Student: I'm looking at a small three-helix binder designed against an ester cyclase from Streptomyces. The target's sequence is: MTAADVYRTIIEDVVGLGDVELADKLFADDFVAHRTGLHTSFALLGGPPPAPGAELPGKRRFLQGLSRIKASFPDWSCTIHHCVADTELVAGAFTVSGSFTGSEPFLGLPPNGRRFAFEEAGILRIRDGQAVEGWFVGDELAFVNTLTDLGLHT
The starting binder is: NQPILDLIKFAEKEIADQQDLIENRGGDTEENRQKLAKAKALLVKMKAAAKAGDNRAFLEIFLRILDALS

Co-folded model of the target and the binder:
């Protein structure tokens, strides 16, 4: 698989569909994820940031986060359009969509049946067919505004 | 080249959000001003790399912008 193929599979099948067998194969044990803007979105909601799973290896911490996402949004889906790649770096934009129909609250909000779609971008460093580090940025205000029908903006 | 344009748009949005944090959301600190200045300088280089067709430089600079603003 090319680095771009690994990136597409991670975004659509792991992050989107929650495929744990692919996640175990395609992520390095010490994978590290970074997210720009998430702390700002939490501050706008007035809540503290979520506590990380400090004792877990980075792959397990990241996958735990995805499992929590699926508990709130069982139909969470990611559709990647195009990506740009060089040697070990791959980046692209993708659409995240789903419905707030799960069993668990999200950011203190109870499930309310609302449908959403928002844009996200990510860049992965791929080595030996595995993601070793990632950086993600999303339109978190669009997401929160859709879930809450608030008129928040920047 | 659509993925290049999409990623520039995301970098521009993140810089605008940092600017808004400083100007309108109580985030006017030296640290946040330094993050903004670094990201703005990197955005100029990111666009130059895109124009040159240098995907390696483009991706490295995009990564640096996201890291600077995190």
């Amino acid at each position: 698989m090319t680095a771009a193929d690994v990136y597409r599979t991670i975004i659509e099948d792991v992050v989107g569909l929650g495929d744990v067998e692919l996640a175990d194969k395609l992520f390095a044990d010490d994978f590290v994820a970074h997210r720009t803007g998430l702390h700002t979105s939490f501050a706008l909601l007035g809540g503290p940031p979520p506590a990380p799973g400090a004792e877990l290896p980075g792959k397990r911490r990241f996958l735990q986060g995805l499992s929590r996402i699926k508990a709130s949004f069982p139909d969470w889906s990611c559709t990647i359009h195009h990506c740009v790649a060089d040697t070990e770096l791959v980046a692209g934009a993708f659409t995240v969509s789903g419905s707030f129909t799960g069993s668990e609250p999200f950011l203190g909000l109870p499930p309310n049946g609302r449908r959403f779609a928002f844009e996200e971008a990510g860049i992965l460093r791929i080595r030996d067919g595995q993601a070793v580090e990632g950086w993600f940025v999303g339109d978190e205000l669009a997401f929160v505004n859709t879930l809450t029908d608030l008129g928040l903006h920047t | 080249n659509q993925p290049i344009l999409d990623l520039i748009k995301f970098a521009e949005k993140e810089i605008a959000d940092q600017q808004d944090l400083i100007e309108n959301r109580g985030g006017d600190t030296e640290e946040n001003r330094q993050k903004l200045a670094k990201a703005k300088a990197l955005l100029v280089k990111m666009k130059a790399a895109a124009k040159a067709g240098d995907n390696r430089a483009f991706l490295e600079i995009f990564l640096r912008i996201l890291d600077a603003l995190s």
How does this design sit on the target?

Tutor: Its first and third helices do the touching. Both run from the target's H82-to-V84 strand toward T36. On helix 1, binder residues P3 and I4 cover that strand, L7 reaches A91 and G92, and F10 spreads over E119, E120, A121, V137 and G138. On helix 3, L59, F62, L63 and L66 form a greasy stripe over V84, L89, I123, W135 and V137, while R56 pairs its charge with D86. The best design at any point is the template, and each candidate is compared with it. Keep in mind that the structures and every change in binding are predicted, not measured.

Student: Characterise the effect of L to N at position 66 on binding to the target. That leucine, on helix 3, rests against V137, and its backbone hydrogen-bonds to T36.

Tutor: Binding is predicted to suffer badly, so the template stays as it was. N66 makes only loose contact with T36, W135 and V137, and the backbone bond is gone. Probably a polar side chain is a poor match for this greasy spot.

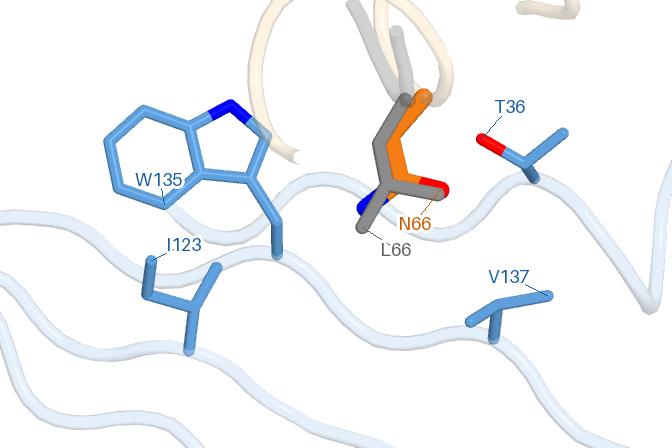
Close-up of L to N at position 66, with the old side chain gray, the new one orange, and the target's T36, I123, W135 and V137 blue. These views use one predicted model apiece and draw its polar contacts as dashes; some don't hold up in repeat predictions, and the text doesn't count them.

Student: Could L to T at position 66 give the binder a tighter hold on the target? It replaces the same leucine, with its V137 contact and its backbone bond to T36.

Tutor: No, a much looser hold is predicted, and the mutation is dropped. T66 still touches V137, but the backbone bond to T36 is lost, and L59 loses I123. Threonine is smaller and more polar than leucine, so it likely fills the greasy patch less well.

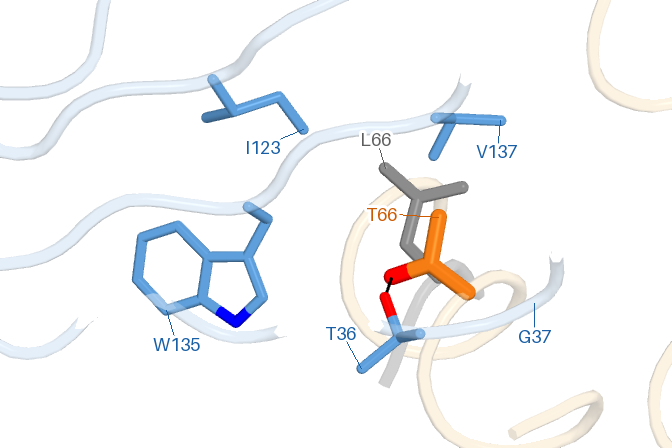
Close-up of L to T at position 66, with the target's T36, G37, I123, W135 and V137.

Student: If you have time, could you check for me whether P to A at position 3 gives the target a stronger partner than the template? P3 sits near the start of helix 1, against H82, C83 and V84.

Tutor: Yes, a stronger partner is predicted, and A3 joins the template. Alanine keeps all three contacts. Farther along helix 1, D17 now meets L44, while Q18 hydrogen-bonds to T40 and L21 touches it. The small side chain seems to be enough for this strand.

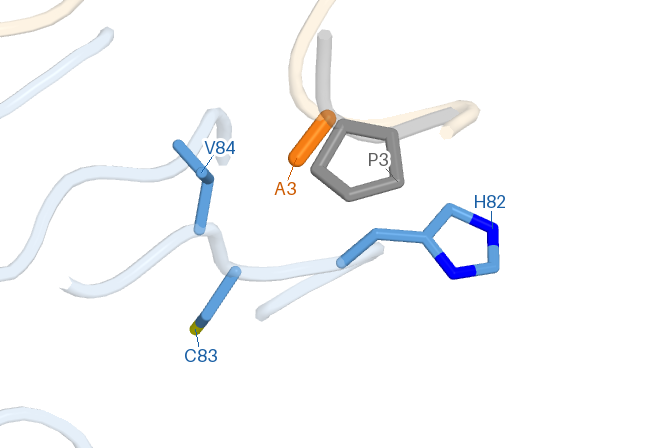
Close-up of P to A at position 3, with the target's H82, C83 and V84.

Student: Is the F to W variant at position 10 going to bind the target worse? F10 lies mid-helix 1, over E119, E120, A121, V137 and G138.

Tutor: No, better, according to the prediction, so W10 is carried forward too. It keeps every one of those contacts and adds D139. The cost is K13's salt bridge with D139 and D6's contact with A93, though on helix 3 F58 now reaches V84 and F62 reaches A91. A larger aromatic surface is the likely benefit.

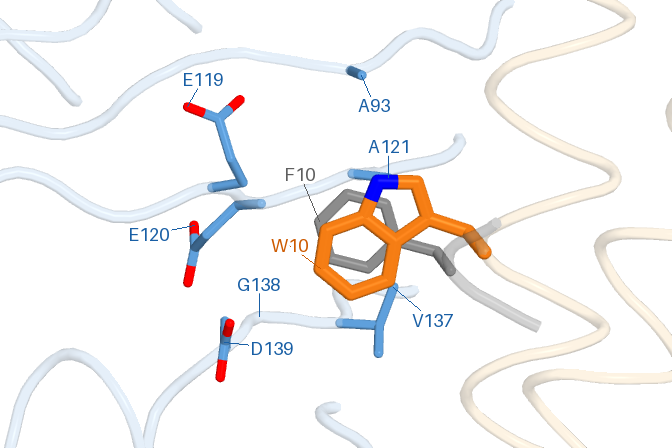
Close-up of F to W at position 10, with the target's A93, E119, E120, A121, V137, G138 and D139.

Student: Characterise the effect of F to L at position 62. In the current template, this helix 3 phenylalanine covers A91 and I123.

Tutor: Binding is expected to suffer, and F62 stays. L62 holds I123 but lets go of A91. Nearby, F58 loses V84, L59 loses I123, and L66 loses its backbone bond to T36. Leucine is smaller and not aromatic, so it probably covers less of the target here.

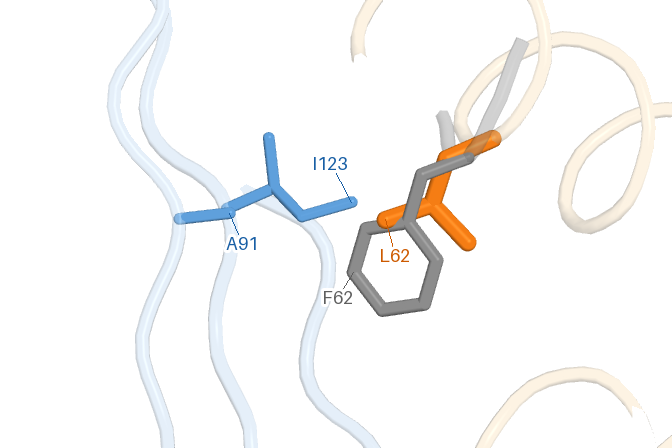
Close-up of F to L at position 62, with the target's A91 and I123.

Student: Could D to F at position 17 tighten the hold? D17, toward the far end of helix 1, only grazes T154.

Tutor: No, the predicted hold stays similar, and D17 is kept. F17 turns to L38, and K13 regains its salt bridge with D139. A greasy ring suits a leucine, but one new neighbour may be too little to matter.

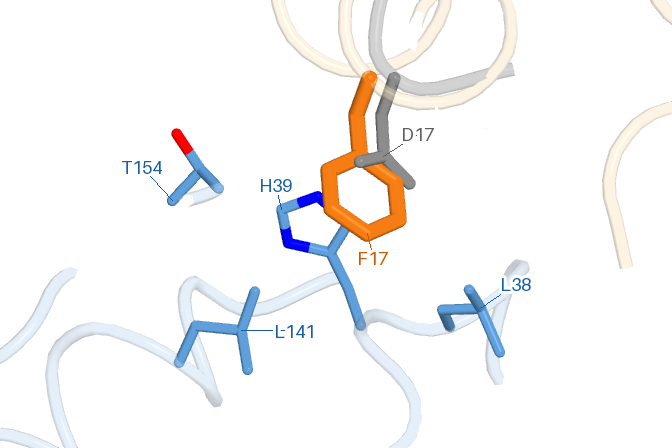
Close-up of D to F at position 17, with the target's L38, H39, L141 and T154.

Student: If you have time, could you check S to D at position 70? Would it make a stronger partner than the template? S70 is the binder's last residue, in loose reach of T36.

Tutor: No, an equivalent one is predicted, so the serine remains. D70 hovers near H34, R35 and T36 without settling on any of them. A negative charge could in principle attract R35, but no salt bridge forms in the model. D17 and D20 pick up L44, and L21 picks up T40, with no predicted gain.

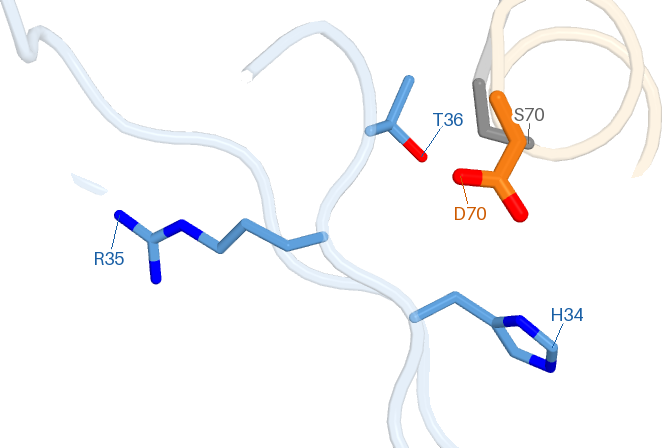
Close-up of S to D at position 70, with the target's H34, R35 and T36.

Student: Back to position 3, now alanine and touching H82, C83 and V84. Is the A to Q variant going to bind worse?

Tutor: Yes, worse, by the prediction, and A3 stays. Q3 keeps H82 and C83 but loses V84. D6 gains a hydrogen bond to H82, yet W10 gives up E119, E120 and G138. The longer, polar side chain is probably a poorer fit against this strand.

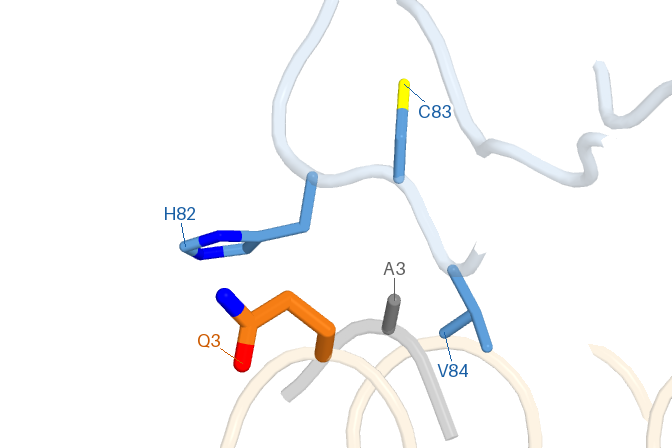
Close-up of A to Q at position 3, with the target's H82, C83 and V84.

Student: Characterise the effect of L to W at position 69, near the end of helix 3. The leucine there has only slight contact with T36.

Tutor: Binding is predicted to be unaltered, and the template keeps its leucine. W69 does rest on T36 properly, and S70 next to it meets H34. The extra contact is with a small, partly polar residue, which may be why added aromatic bulk buys nothing.

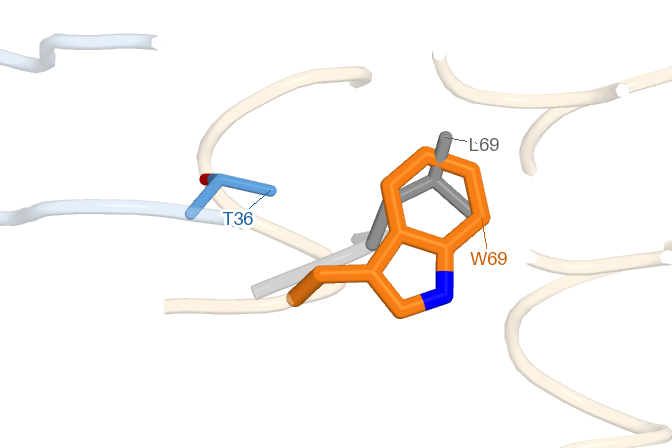
Close-up of L to W at position 69, with the target's T36.

Student: Could two mutations together, A to H at position 3 and R to H at position 25, give a tighter hold? A3 covers H82, C83 and V84, while R25, in a loop, lies loosely by T40.

Tutor: No, a far looser hold is predicted, and neither is kept. H3 hydrogen-bonds to the backbone of C83 but loses V84. H25 sits just as loosely, now by H153. On helix 3, N55 loses V84 and R56 loses its packing against D86. Since the two came together, the blame can't be divided, though a bulkier, polar residue at position 3 is a plausible contributor.

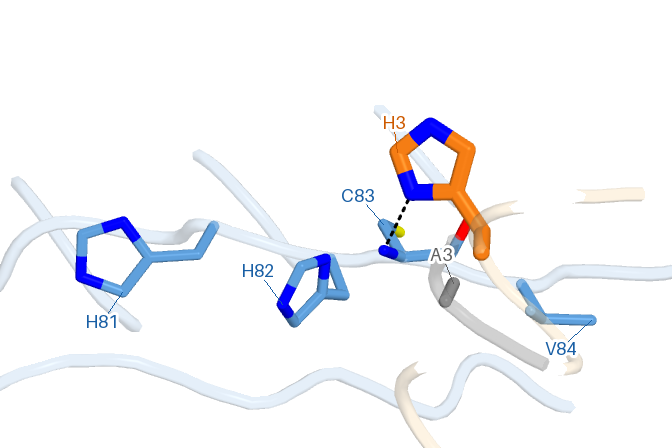
Close-up of A to H at position 3, from the candidate that also carries R to H at position 25, with the target's H81, H82, C83 and V84.

Student: If you have time, could you check whether I to V at position 4 makes a stronger partner? I4 sits on V84.

Tutor: No, an equivalent one is predicted, so I4 stays. V4 keeps the same V84 contact. The two side chains are both greasy and close in size, which fits the lack of change.

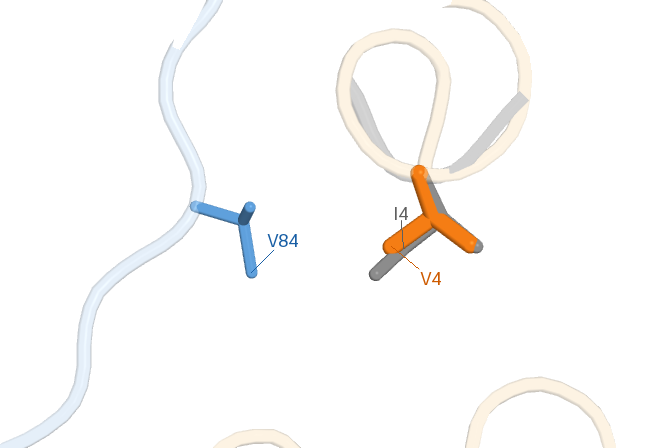
Close-up of I to V at position 4, with the target's V84.

Student: Is the A to Y variant at position 3 going to bind worse? It would put a large ring where alanine meets H82, C83 and V84.

Tutor: Yes, much worse, on the prediction, and alanine holds its place. The model gives no reliable placement for this candidate, so there are no new contacts to interpret. The simplest guess is that tyrosine is too large for this spot.

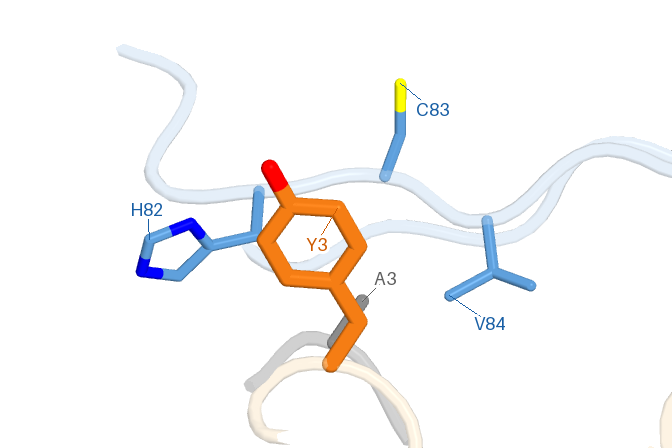
Close-up of A to Y at position 3, with the target's H82, C83 and V84.

Student: Characterise the effect of I to M at position 4, where isoleucine touches V84.

Tutor: Binding is again predicted to be unaltered, and I4 remains. M4 still meets V84, and the side chain of N55 gains a hydrogen bond to the backbone of A85. Methionine is greasy too, so the main contact is probably much the same.

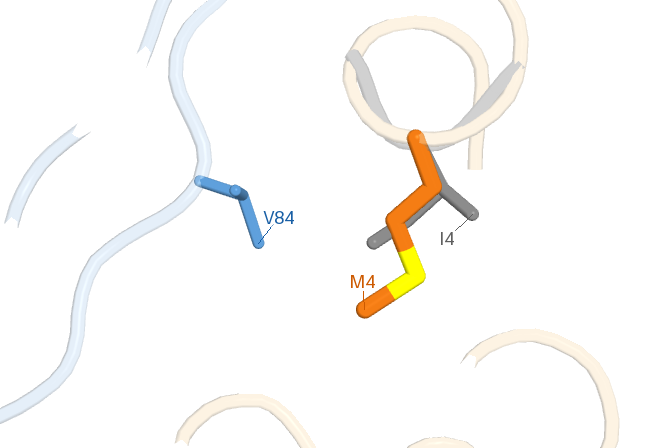
Close-up of I to M at position 4, with the target's V84.

Student: Could L to F at position 63 tighten the hold? L63, on helix 3, lies against I123 and W135.

Tutor: No, a looser hold is predicted, and the leucine stays. F63 keeps W135 but loses I123. L66 drops its backbone bond to T36 and D67 its hydrogen bond to W135, while E14 gains a salt bridge with R35. The larger ring probably fits less well between those two target residues.

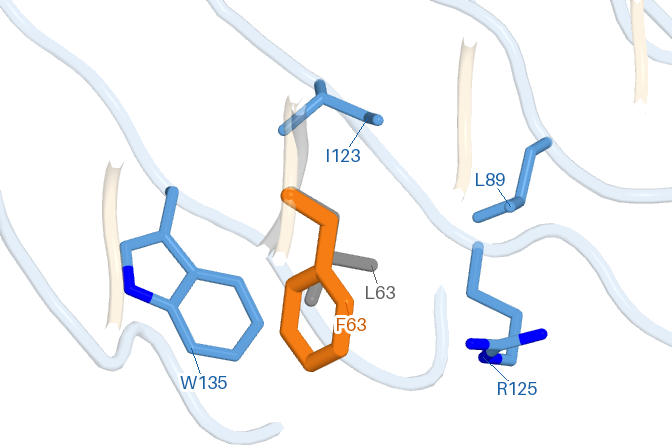
Close-up of L to F at position 63, with the target's L89, I123, R125 and W135.

Student: If you have time, could you check L to I at position 59? The leucine touches V84, A85, D86, L89, A91 and I123. Would isoleucine be a stronger partner?

Tutor: No, an equivalent one is predicted, so L59 is kept. I59 loses D86 and I123 but picks up V90. Both side chains are greasy and equal in size, which may explain the tie. The contacts alone don't, since E14, F62 and L66 each lose one as well.

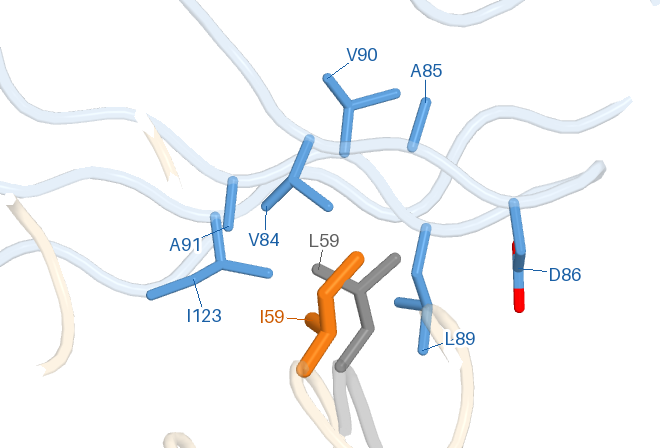
Close-up of L to I at position 59, with the target's V84, A85, D86, L89, V90, A91 and I123.

Student: Is a variant with both D to F at position 17 and L to Y at position 21 going to bind worse? D17 barely meets T154, and L21 has no steady contact.

Tutor: No, better, by the prediction, and both mutations enter the template. F17 now covers T40, S41, L44 and L141, and Y21 covers T40, A43 and L44. Q18 hydrogen-bonds to T40, and K13 pairs with D139. Two aromatic rings probably cover this helix of the target better than one. F17 alone made no difference, but Y21 was never tried alone, so the credit belongs to the pair.

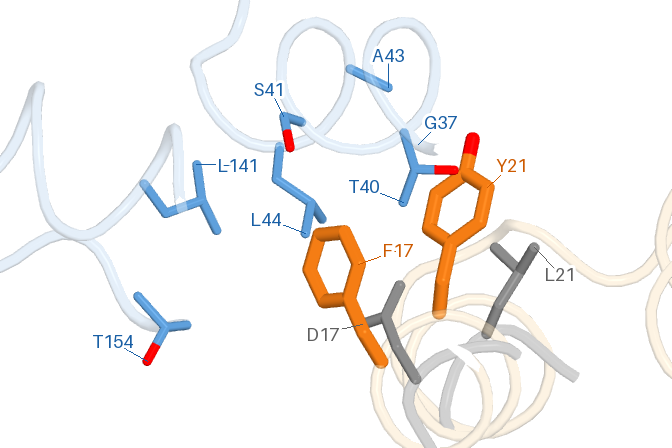
Close-up of D to F at position 17 with L to Y at position 21, and the target's G37, T40, S41, A43, L44, L141 and T154.

Student: Characterise the effect of R to Y at position 56, where arginine makes a salt bridge with D86.

Tutor: Binding is predicted to be unaltered, and R56 stays. Y56 touches D86, T87, E88 and L89 and hydrogen-bonds to E88, while L63 loses L89. Broader contact seems to make up for the lost charge pairing, without adding to it.

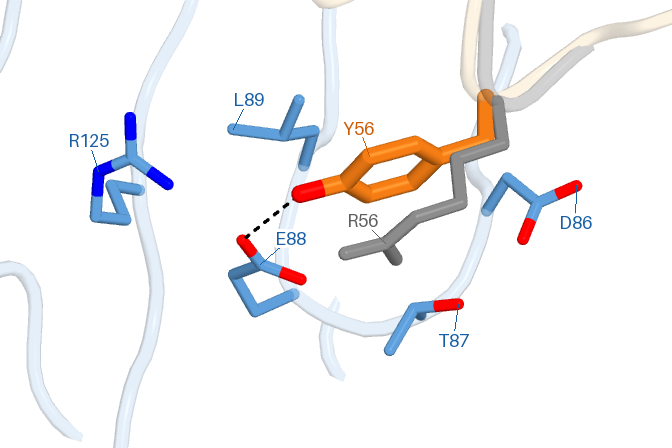
Close-up of R to Y at position 56, with the target's D86, T87, E88, L89 and R125.

Student: So which design comes out on top?

Tutor: The template with A3, W10, F17 and Y21, which is predicted to bind far better than the start. Its sequence is: NQAILDLIKWAEKEIAFQQDYIENRGGDTEENRQKLAKAKALLVKMKAAAKAGDNRAFLEIFLRILDALS

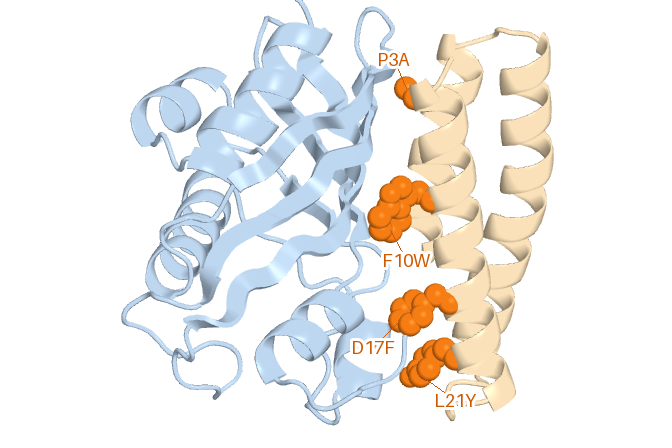
The whole final complex, with the target pale blue, the binder pale orange, and the side chains that differ from the start shown as orange spheres.

Student: What does this target want from a binder, then?

Tutor: The predictions favor a greasy stripe on helix 3. Position 66 should stay leucine rather than turn polar or smaller, 62 prefers phenylalanine to leucine, and 63 prefers leucine to phenylalanine. Position 59 accepts leucine or isoleucine. On helix 1, position 3 wants something small against H82, C83 and V84: glutamine and tyrosine both look worse there, and histidine did too, though alongside a second mutation. Position 4 takes any of the greasy residues tried, and position 10 favors the wide ring of tryptophan. Aromatics at 17 and 21 pay off together over T40 and L44. At 56, either a positive charge facing D86 or a tyrosine will do, and changes at 69 and 70 matter little. Above all, avoid bulk at position 3 and polar groups in the helix 3 stripe.